# Fitting a nanobody to a ThiS family protein

How do you cover a patch of oily rings without burying the charged groups around it? That was the problem posed by this site on a bacterial ThiS family protein, where phenylalanines, prolines and a tyrosine shared the surface with lysines and histidines.

The target sequence: MTVKINIPPFFQHLTGSVKIFEAGGSTVGECLNELVRQYPEIKSKLFTRNGRLLKGLNVFINGESAYPGELARPVRDGDKLHITYVMVGG

The starting nanobody: EVQLVESGGGLVQPGRSLTLSCAASGSTISNLGVGWYRQAPGKQRELVAAIIGYLLLYADSVKGRFTISRDNAKNSIYLQMNSLRPEDTALYYCARDDSDEFGKLYWGQGTQVTVSS

This is the structural model for those sequences.
Amino acid sequence: MTVKINIPPFFQHLTGSVKIFEAGGSTVGECLNELVRQYPEIKSKLFTRNGRLLKGLNVFINGESAYPGELARPVRDGDKLHITYVMVGG
Amino acid sequence: EVQLVESGGGLVQPGRSLTLSCAASGSTISNLGVGWYRQAPGKQRELVAAIIGYLLLYADSVKGRFTISRDNAKNSIYLQMNSLRPEDTALYYCARDDSDEFGKLYWGQGTQVTVSS
């Protein structure tokens, strides 16, 4: 099972210049945890210390928002995850 | 159409400072990731600094010397570069996220910074 995570361009220096990370797992959270296991430096860019997604972080599955409850959202083989960041209250 | 215009580059001696500016037009950058990259001759373009949501990122080689900032009212991004070194010599590019296409950055034309005695 392969889910493709597009690494934000601003973080690609943390993933050895990898632009797409292929993850296993059945949920968004499991896929992101696999990314963090391989590239520990990206953890603080995705998660708070308590394991929640950072404020302003958005996850999209095949171009559609995974909000709310992003980490528990199911994924299927061949799904594409995108991560974006916005400042709320801009 | 989206435009990013960098300015403020030049020739300076080691230890001096420069401030780079990047003016955005055609769309607001207030909710987008923004940053500065640089490319030295014969090297790949590398991240210098970025503002992404509530995160500030700096390359290890510039931490403590460079400061990125943004002014959303002026739709502009800045890079304050202090204690410049010859290895900071590069073409500096302003970049921002593409609101319509994930994983794509829009780039400016670049402004040259040359640090030489």
């Amino acid at each position: 099972m392969t889910v493709k995570i597009n690494i934000p361009p601003f973080f690609q220096h943390l993933t050895g210049s990898v632009k797409i990370f292929e993850a296993g797992g059945s949920t968004v959270g499991e896929c992101l945890n696999e990314l963090v296991r391989q590239y520990p430096e990206i953890k603080s860019k995705l998660f708070t210390r308590n394991g929640r997604l950072l404020k302003g972080l958005n996850v999209f599955i095949n171009g559609e928002s995974a909000y709310p409850g992003e980490l528990a959202r199911p994924v299927r083989d061949g799904d594409k995850l995108h991560i974006t960041y916005v400042m709320v209250g801009g | 159409e989206v435009q990013l215009v960098e300015s403020g580059g030049g020739l300076v001696q080691p230890g001096r400072s420069l401030t780079l500016s990047c003016a955005a037009s055609g769309s607001t950058i207030s909710n987008l990731g923004v940053g500065w990259y640089r490319q030295a001759p014969g090297k790949q373009r590398e991240l210098v600094a970025a503002i992404i949501g509530y995160l500030l990122l700096y390359a290890d080689s510039v931490k403590g010397r460079f400061t990125i900032s943004r002014d959303n009212a002026k739709n502009s991004i800045y890079l304050q570069m202090n204690s410049l070194r010859p290895e900071d010599t590069a073409l500096y590019y302003c970049a921002r996220d593409d609101s319509d296409e994930f994983g794509k950055l829009y780039w400016g034309q670049g402004t040259q910074v040359t640090v030489s005695s």

Numbering runs sequentially along each chain, without an antibody scheme. Each mutant was compared with the parent sequence, the best design up to that point. All structures and effects were computed predictions, and none was measured.

## Around the central phenylalanines

The first mutant was L57T+L105V. Binder L57, in CDR2, lay against target F10, F11 and K45, while L105, in CDR3, covered target P9 and F10. With the pair in place, predicted binding fell sharply. No reliable bound structure emerged. Both replacements removed hydrophobic bulk near target F10, a plausible cost, but their effects could not be separated.

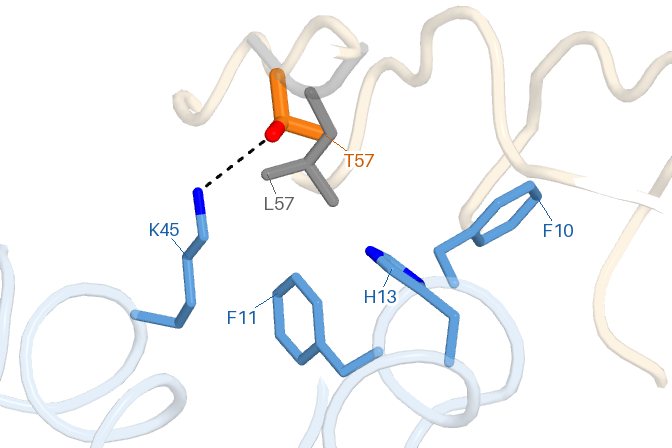
L57T near target F10, F11 and K45, with the old side chain gray, the new one orange and target residues blue. Here and below, any dashes link polar atoms that lie close in one sampled model; the text follows the consensus of the predictions, so the two can differ.

N31W+D97M changed two lightly engaged residues: N31, in CDR1, grazed target Y85, V86 and M87, and D97, in CDR3, grazed target F10. Afterward, the binder was predicted to hold on far more loosely than the parent sequence. Its placement was uncertain, though either larger side chain may have been hard to accommodate.

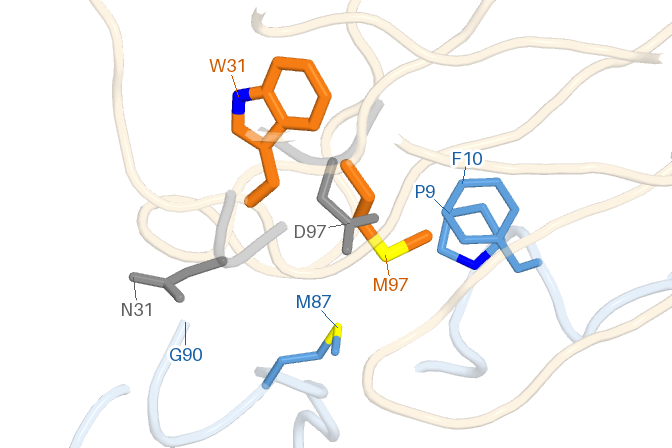
N31W+D97M laid onto the parent's pose, with target P9, F10, M87 and G90.

G35Q+G103L added side chains at G35 in CDR1, just within reach of target F10, and G103 in CDR3, which brushed target P9. The modelled binder held the target much less firmly. It had no dependable pose, leaving crowding or lost backbone freedom as possible causes.

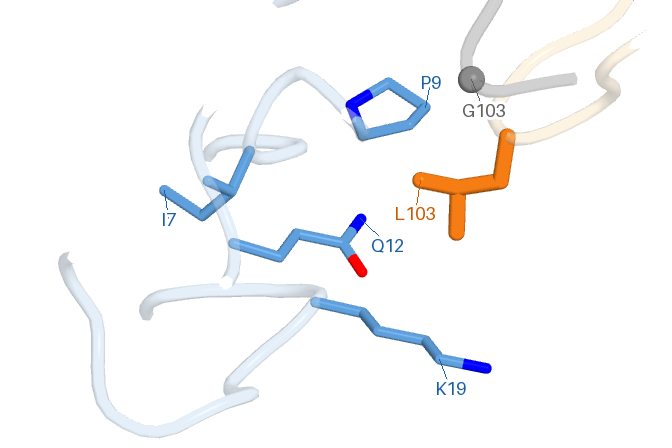
G103L laid onto the parent's pose, near target I7, P9, Q12 and K19.

K104G removed a CDR3 lysine that had no consistent contact with the target. In silico, affinity declined steeply relative to the parent sequence. The complex could not be placed confidently, and the contacts did not explain the loss.

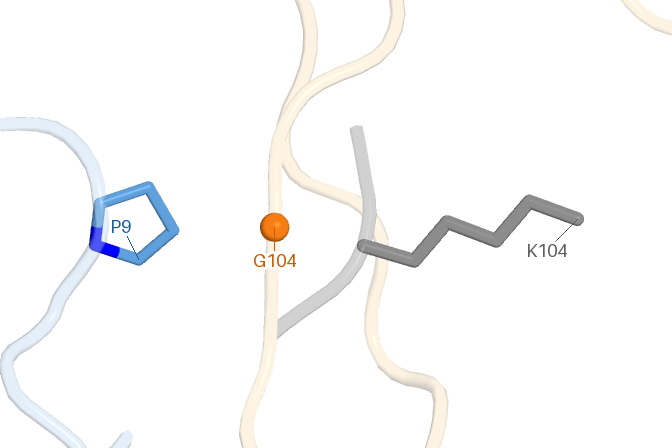
K104G beside target P9.

## CDR2 and the surface around target Y85

G53Y+F102G added one ring and removed another. Binder G53, in CDR2, skimmed target Y85, V86 and M87, while F102, in CDR3, rested on target F60, H82 and T84. With both replacements, predicted binding dropped a long way. No clear pose remained. Tyrosine may have lacked room, but neither change was tested alone.

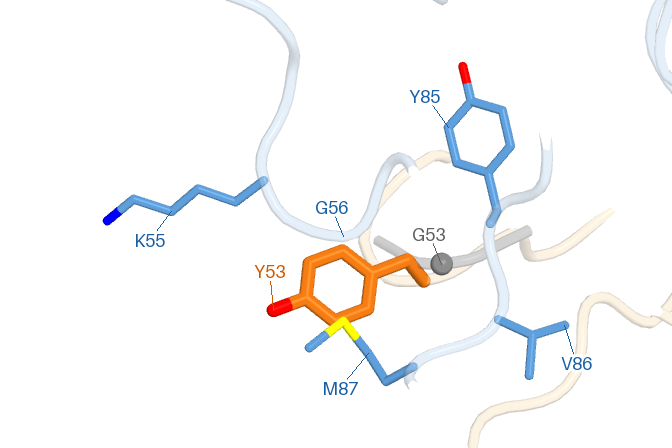
G53Y among target K55, G56, Y85, V86 and M87.

Y54L replaced a CDR2 tyrosine that leaned on target K55 and M87 and hydrogen-bonded to the backbone of target V88. The mutant was expected to grip more loosely than the parent sequence. Its contacts were unresolved, but leucine has neither a flat ring nor a hydroxyl, and either could have mattered.

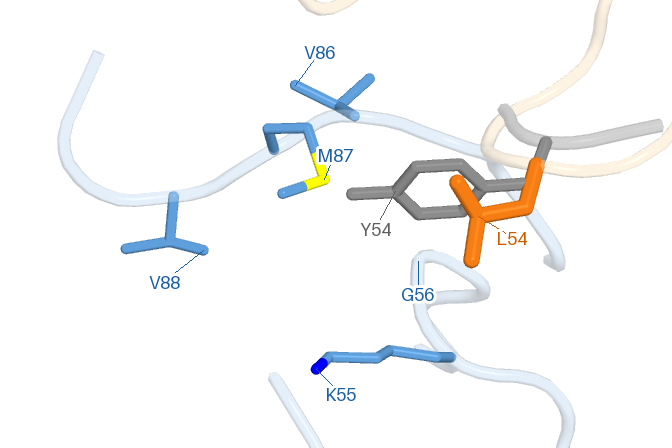
Y54L beside target K55, M87 and V88.

I52V trimmed one carbon from a CDR2 residue nestled against target F10, F11 and Y85. With valine, the modelled binder held the target more firmly. V52 still met all three rings, suggesting that the smaller branched side chain fitted more comfortably while keeping the hydrophobic contact. This mutant became the parent sequence.

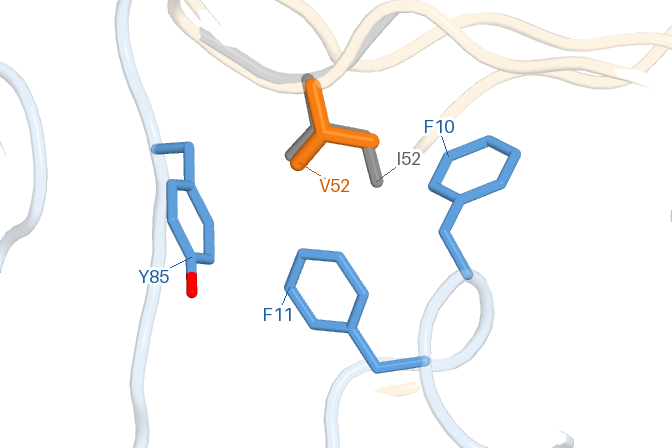
I52V against target F10, F11 and Y85.

In that parent, binder Y54 contacted target K55, G56 and M87, and binder L57 still met target F10, F11 and K45. Y54L+L57W changed both, and computed affinity declined greatly. L54 only brushed target K55, and W57 lay against target H13, away from the leucine's partners. Elsewhere, binder L47 gained target F10 and binder F102 lost target F60. Tryptophan may have been too big for the leucine's niche, compounding the loss of the tyrosine.

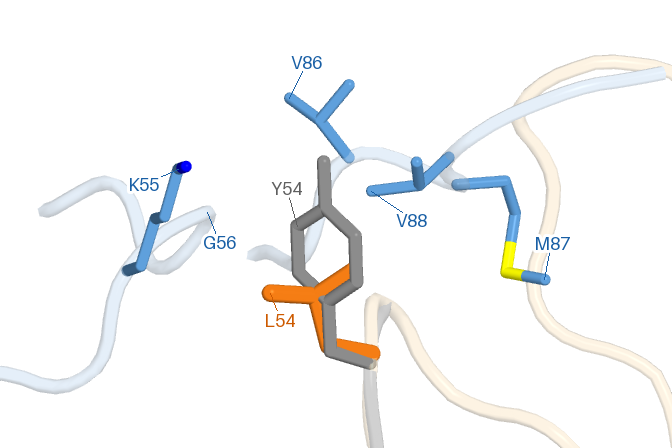
Y54L in the double mutant, with target K55, G56, M87 and V88.

## The loops flanking target P9 and F10

Y54F+L105V removed the hydroxyl from the ring facing target K55, G56 and M87, and shortened the leucine over target P9 and F10. With these replacements, predicted binding fell heavily. There was no trustworthy pose to inspect. Lost hydrogen bonding, reduced reach or both could have been responsible.

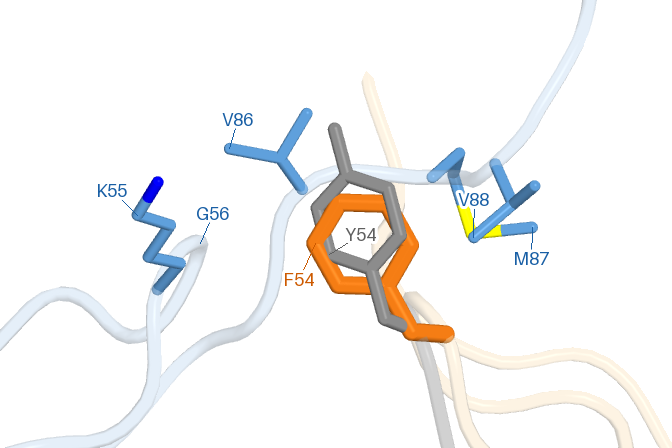
Y54F near target K55, G56, M87 and V88.

G103M+L105F enlarged two CDR3 residues, the glycine grazing target P9 and the leucine covering target P9 and F10. The binder was then predicted to hold on more loosely than the parent sequence. F105 kept both partners, M103 lightly touched target N6, and binder N72 gained a hydrogen bond to the backbone of target G90. These contacts offered no clear reason for the decline.

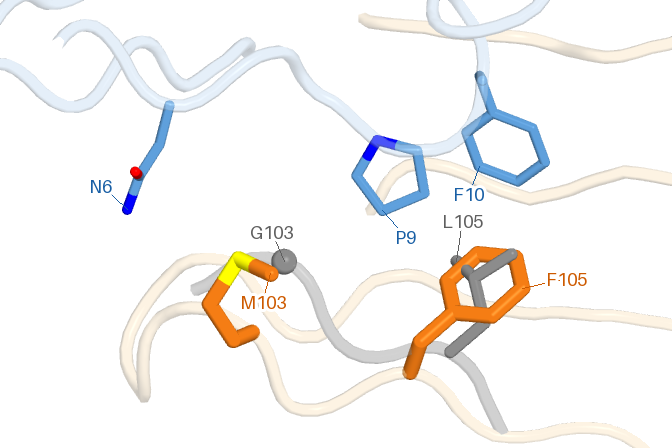
G103M+L105F with target N6, P9 and F10.

V34W+L105V enlarged a CDR1 valine at the edge of target F10 and shortened the leucine on target P9 and F10. In the prediction, the binder held the target far less firmly, with no settled pose. Every mutant containing L105V had fared badly, hinting that leucine's reach mattered, although another replacement always accompanied it.

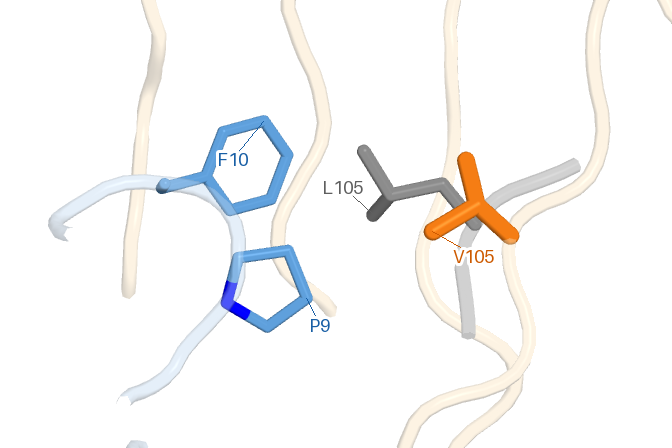
L105V laid onto the parent's pose, beside target P9 and F10.

S30M+Y54H altered a CDR1 serine that skimmed target M87 and the tyrosine against target K55, G56 and M87. In silico, affinity declined. M30 found no steady partner, and H54 kept only a glancing contact with target K55. Like leucine, the smaller, more polar histidine seemed unable to cover the tyrosine's surface, though S30M may have contributed.

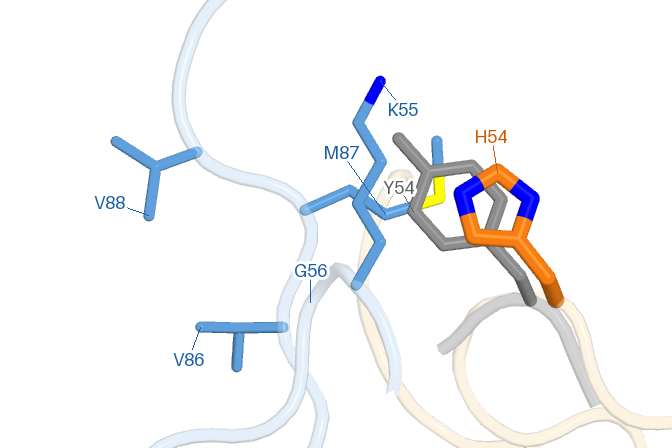
Y54H near target K55, G56, M87 and V88.

G35F put an aromatic ring at the CDR1 glycine bordering target F10. With it in place, predicted binding plunged. No reliable complex was obtained. Together with the earlier glutamine mutant, this suggested that there was little room for a side chain at binder position 35.

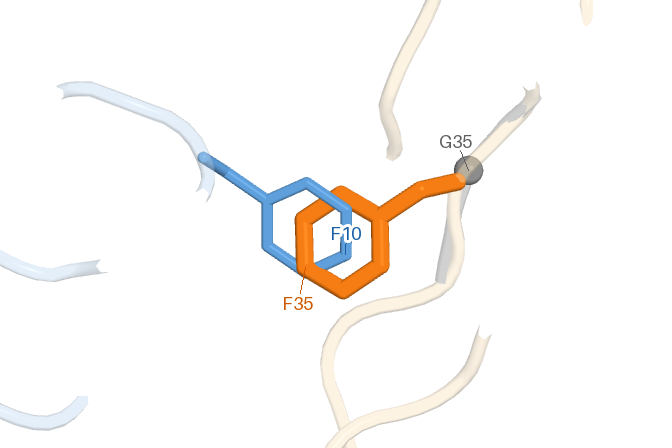
G35F laid onto the parent's pose, next to target F10.

## CDR3 and the surface around target H82

F102P+G103T replaced the ring lying on target F60, H82 and T84 and the neighboring glycine that brushed target P9. After this change, the binder was predicted to hold on more tightly than the parent sequence. P102 retained target H82, while T103 settled against target N6. Proline restricts the backbone and threonine is less flexible than glycine, so the pair may have steadied the loop while offering a polar neighbor to the asparagine. Both were carried forward alongside I52V.

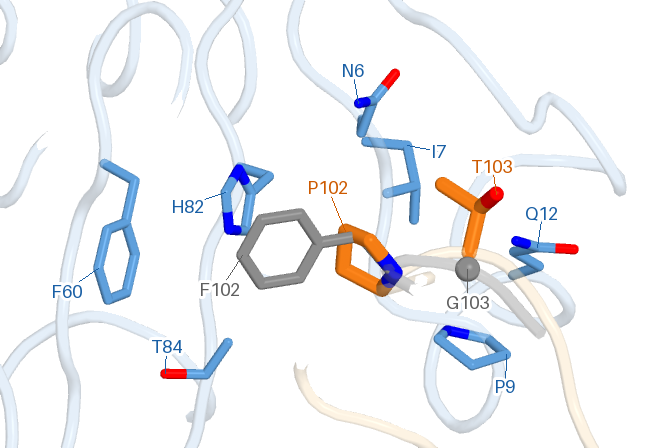
F102P+G103T with target N6, P9, F60, H82 and T84.

G33I+P102R changed a CDR1 glycine in faint contact with target F10 and the new proline on target H82. The modelled binder held the target much less firmly and lacked a convincing pose. Isoleucine could have crowded the central ring, or arginine could have undone the loop's shape.

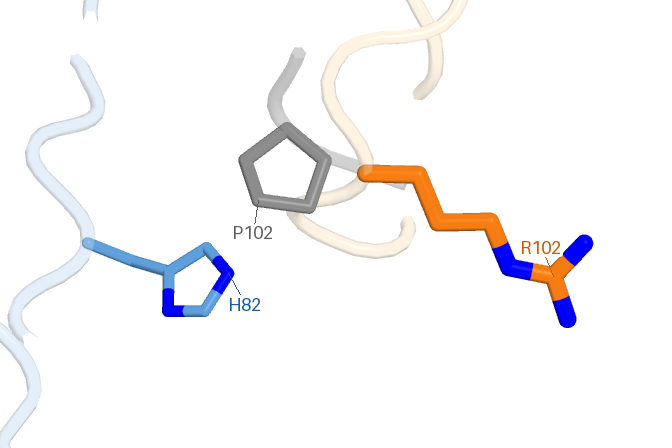
P102R beside target H82.

D97E+K104G lengthened the CDR3 aspartate, which by now rested on target F10, and removed the lysine, which now grazed target P9. Computed affinity improved over the parent sequence. E97 and G104 kept those respective contacts, while binder A95 gained target F10 and binder T103 gained target K19. Glutamate's extra methylene may have suited the ring, and glycine may have let the loop adjust. K104G alone had been very costly in the starting design, so its effect apparently depended on D97E, the intervening replacements or both. The pair was kept.

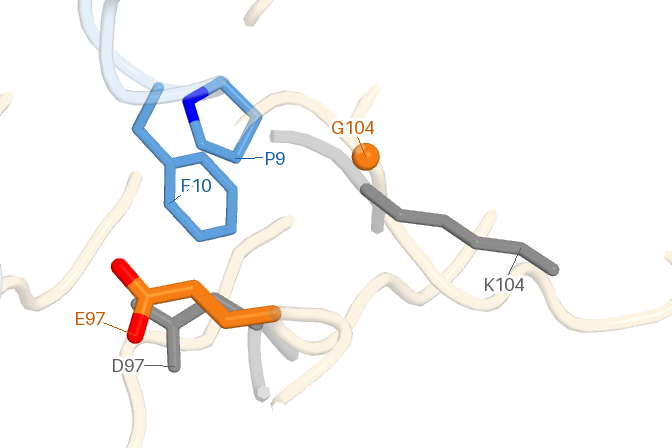
D97E+K104G with target P9 and F10.

## The whole interface

The best design combined I52V+D97E+F102P+G103T+K104G, and its predicted binding was far stronger than that of the starting nanobody.

Its sequence: EVQLVESGGGLVQPGRSLTLSCAASGSTISNLGVGWYRQAPGKQRELVAAIVGYLLLYADSVKGRFTISRDNAKNSIYLQMNSLRPEDTALYYCAREDSDEPTGLYWGQGTQVTVSS

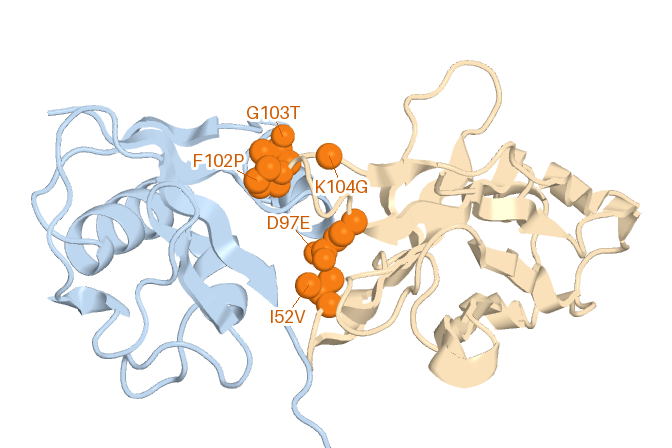
The final complex, with the target pale blue, the binder pale orange and side chains that differ from the start as orange spheres.

The predictions favored a close-fitting, mostly hydrophobic cradle for target F10. Binder framework residues Y37 and L47 formed it with A50, V52 and L57 from CDR2 and A95, E97 and L105 from CDR3. Valine was preferred to isoleucine at 52, and no mutant that replaced the leucine at 57 or 105 came out ahead. Binder L55, never varied, extended the cover to target F11, K45, L54 and Y85.

On one flank, the favored residue at binder position 54 was tyrosine, lying against target K55 and M87 and hydrogen-bonding to the backbone of target V88. On the other, it was a compact CDR3 combination: P102 against target N6 and H82, and T103 against target N6 and K19, with a backbone hydrogen bond to target Q12. Binder E97 and G104 were supported only as a pair in that setting.

The predictions argued against adding bulk at binder positions 33 to 35, most directly at G35, and against replacing Y54 or shortening the leucines beside target F10. They favored modest adjustments around the target's rings and a reshaped CDR3, whereas every mutant that introduced a new aromatic side chain lost ground.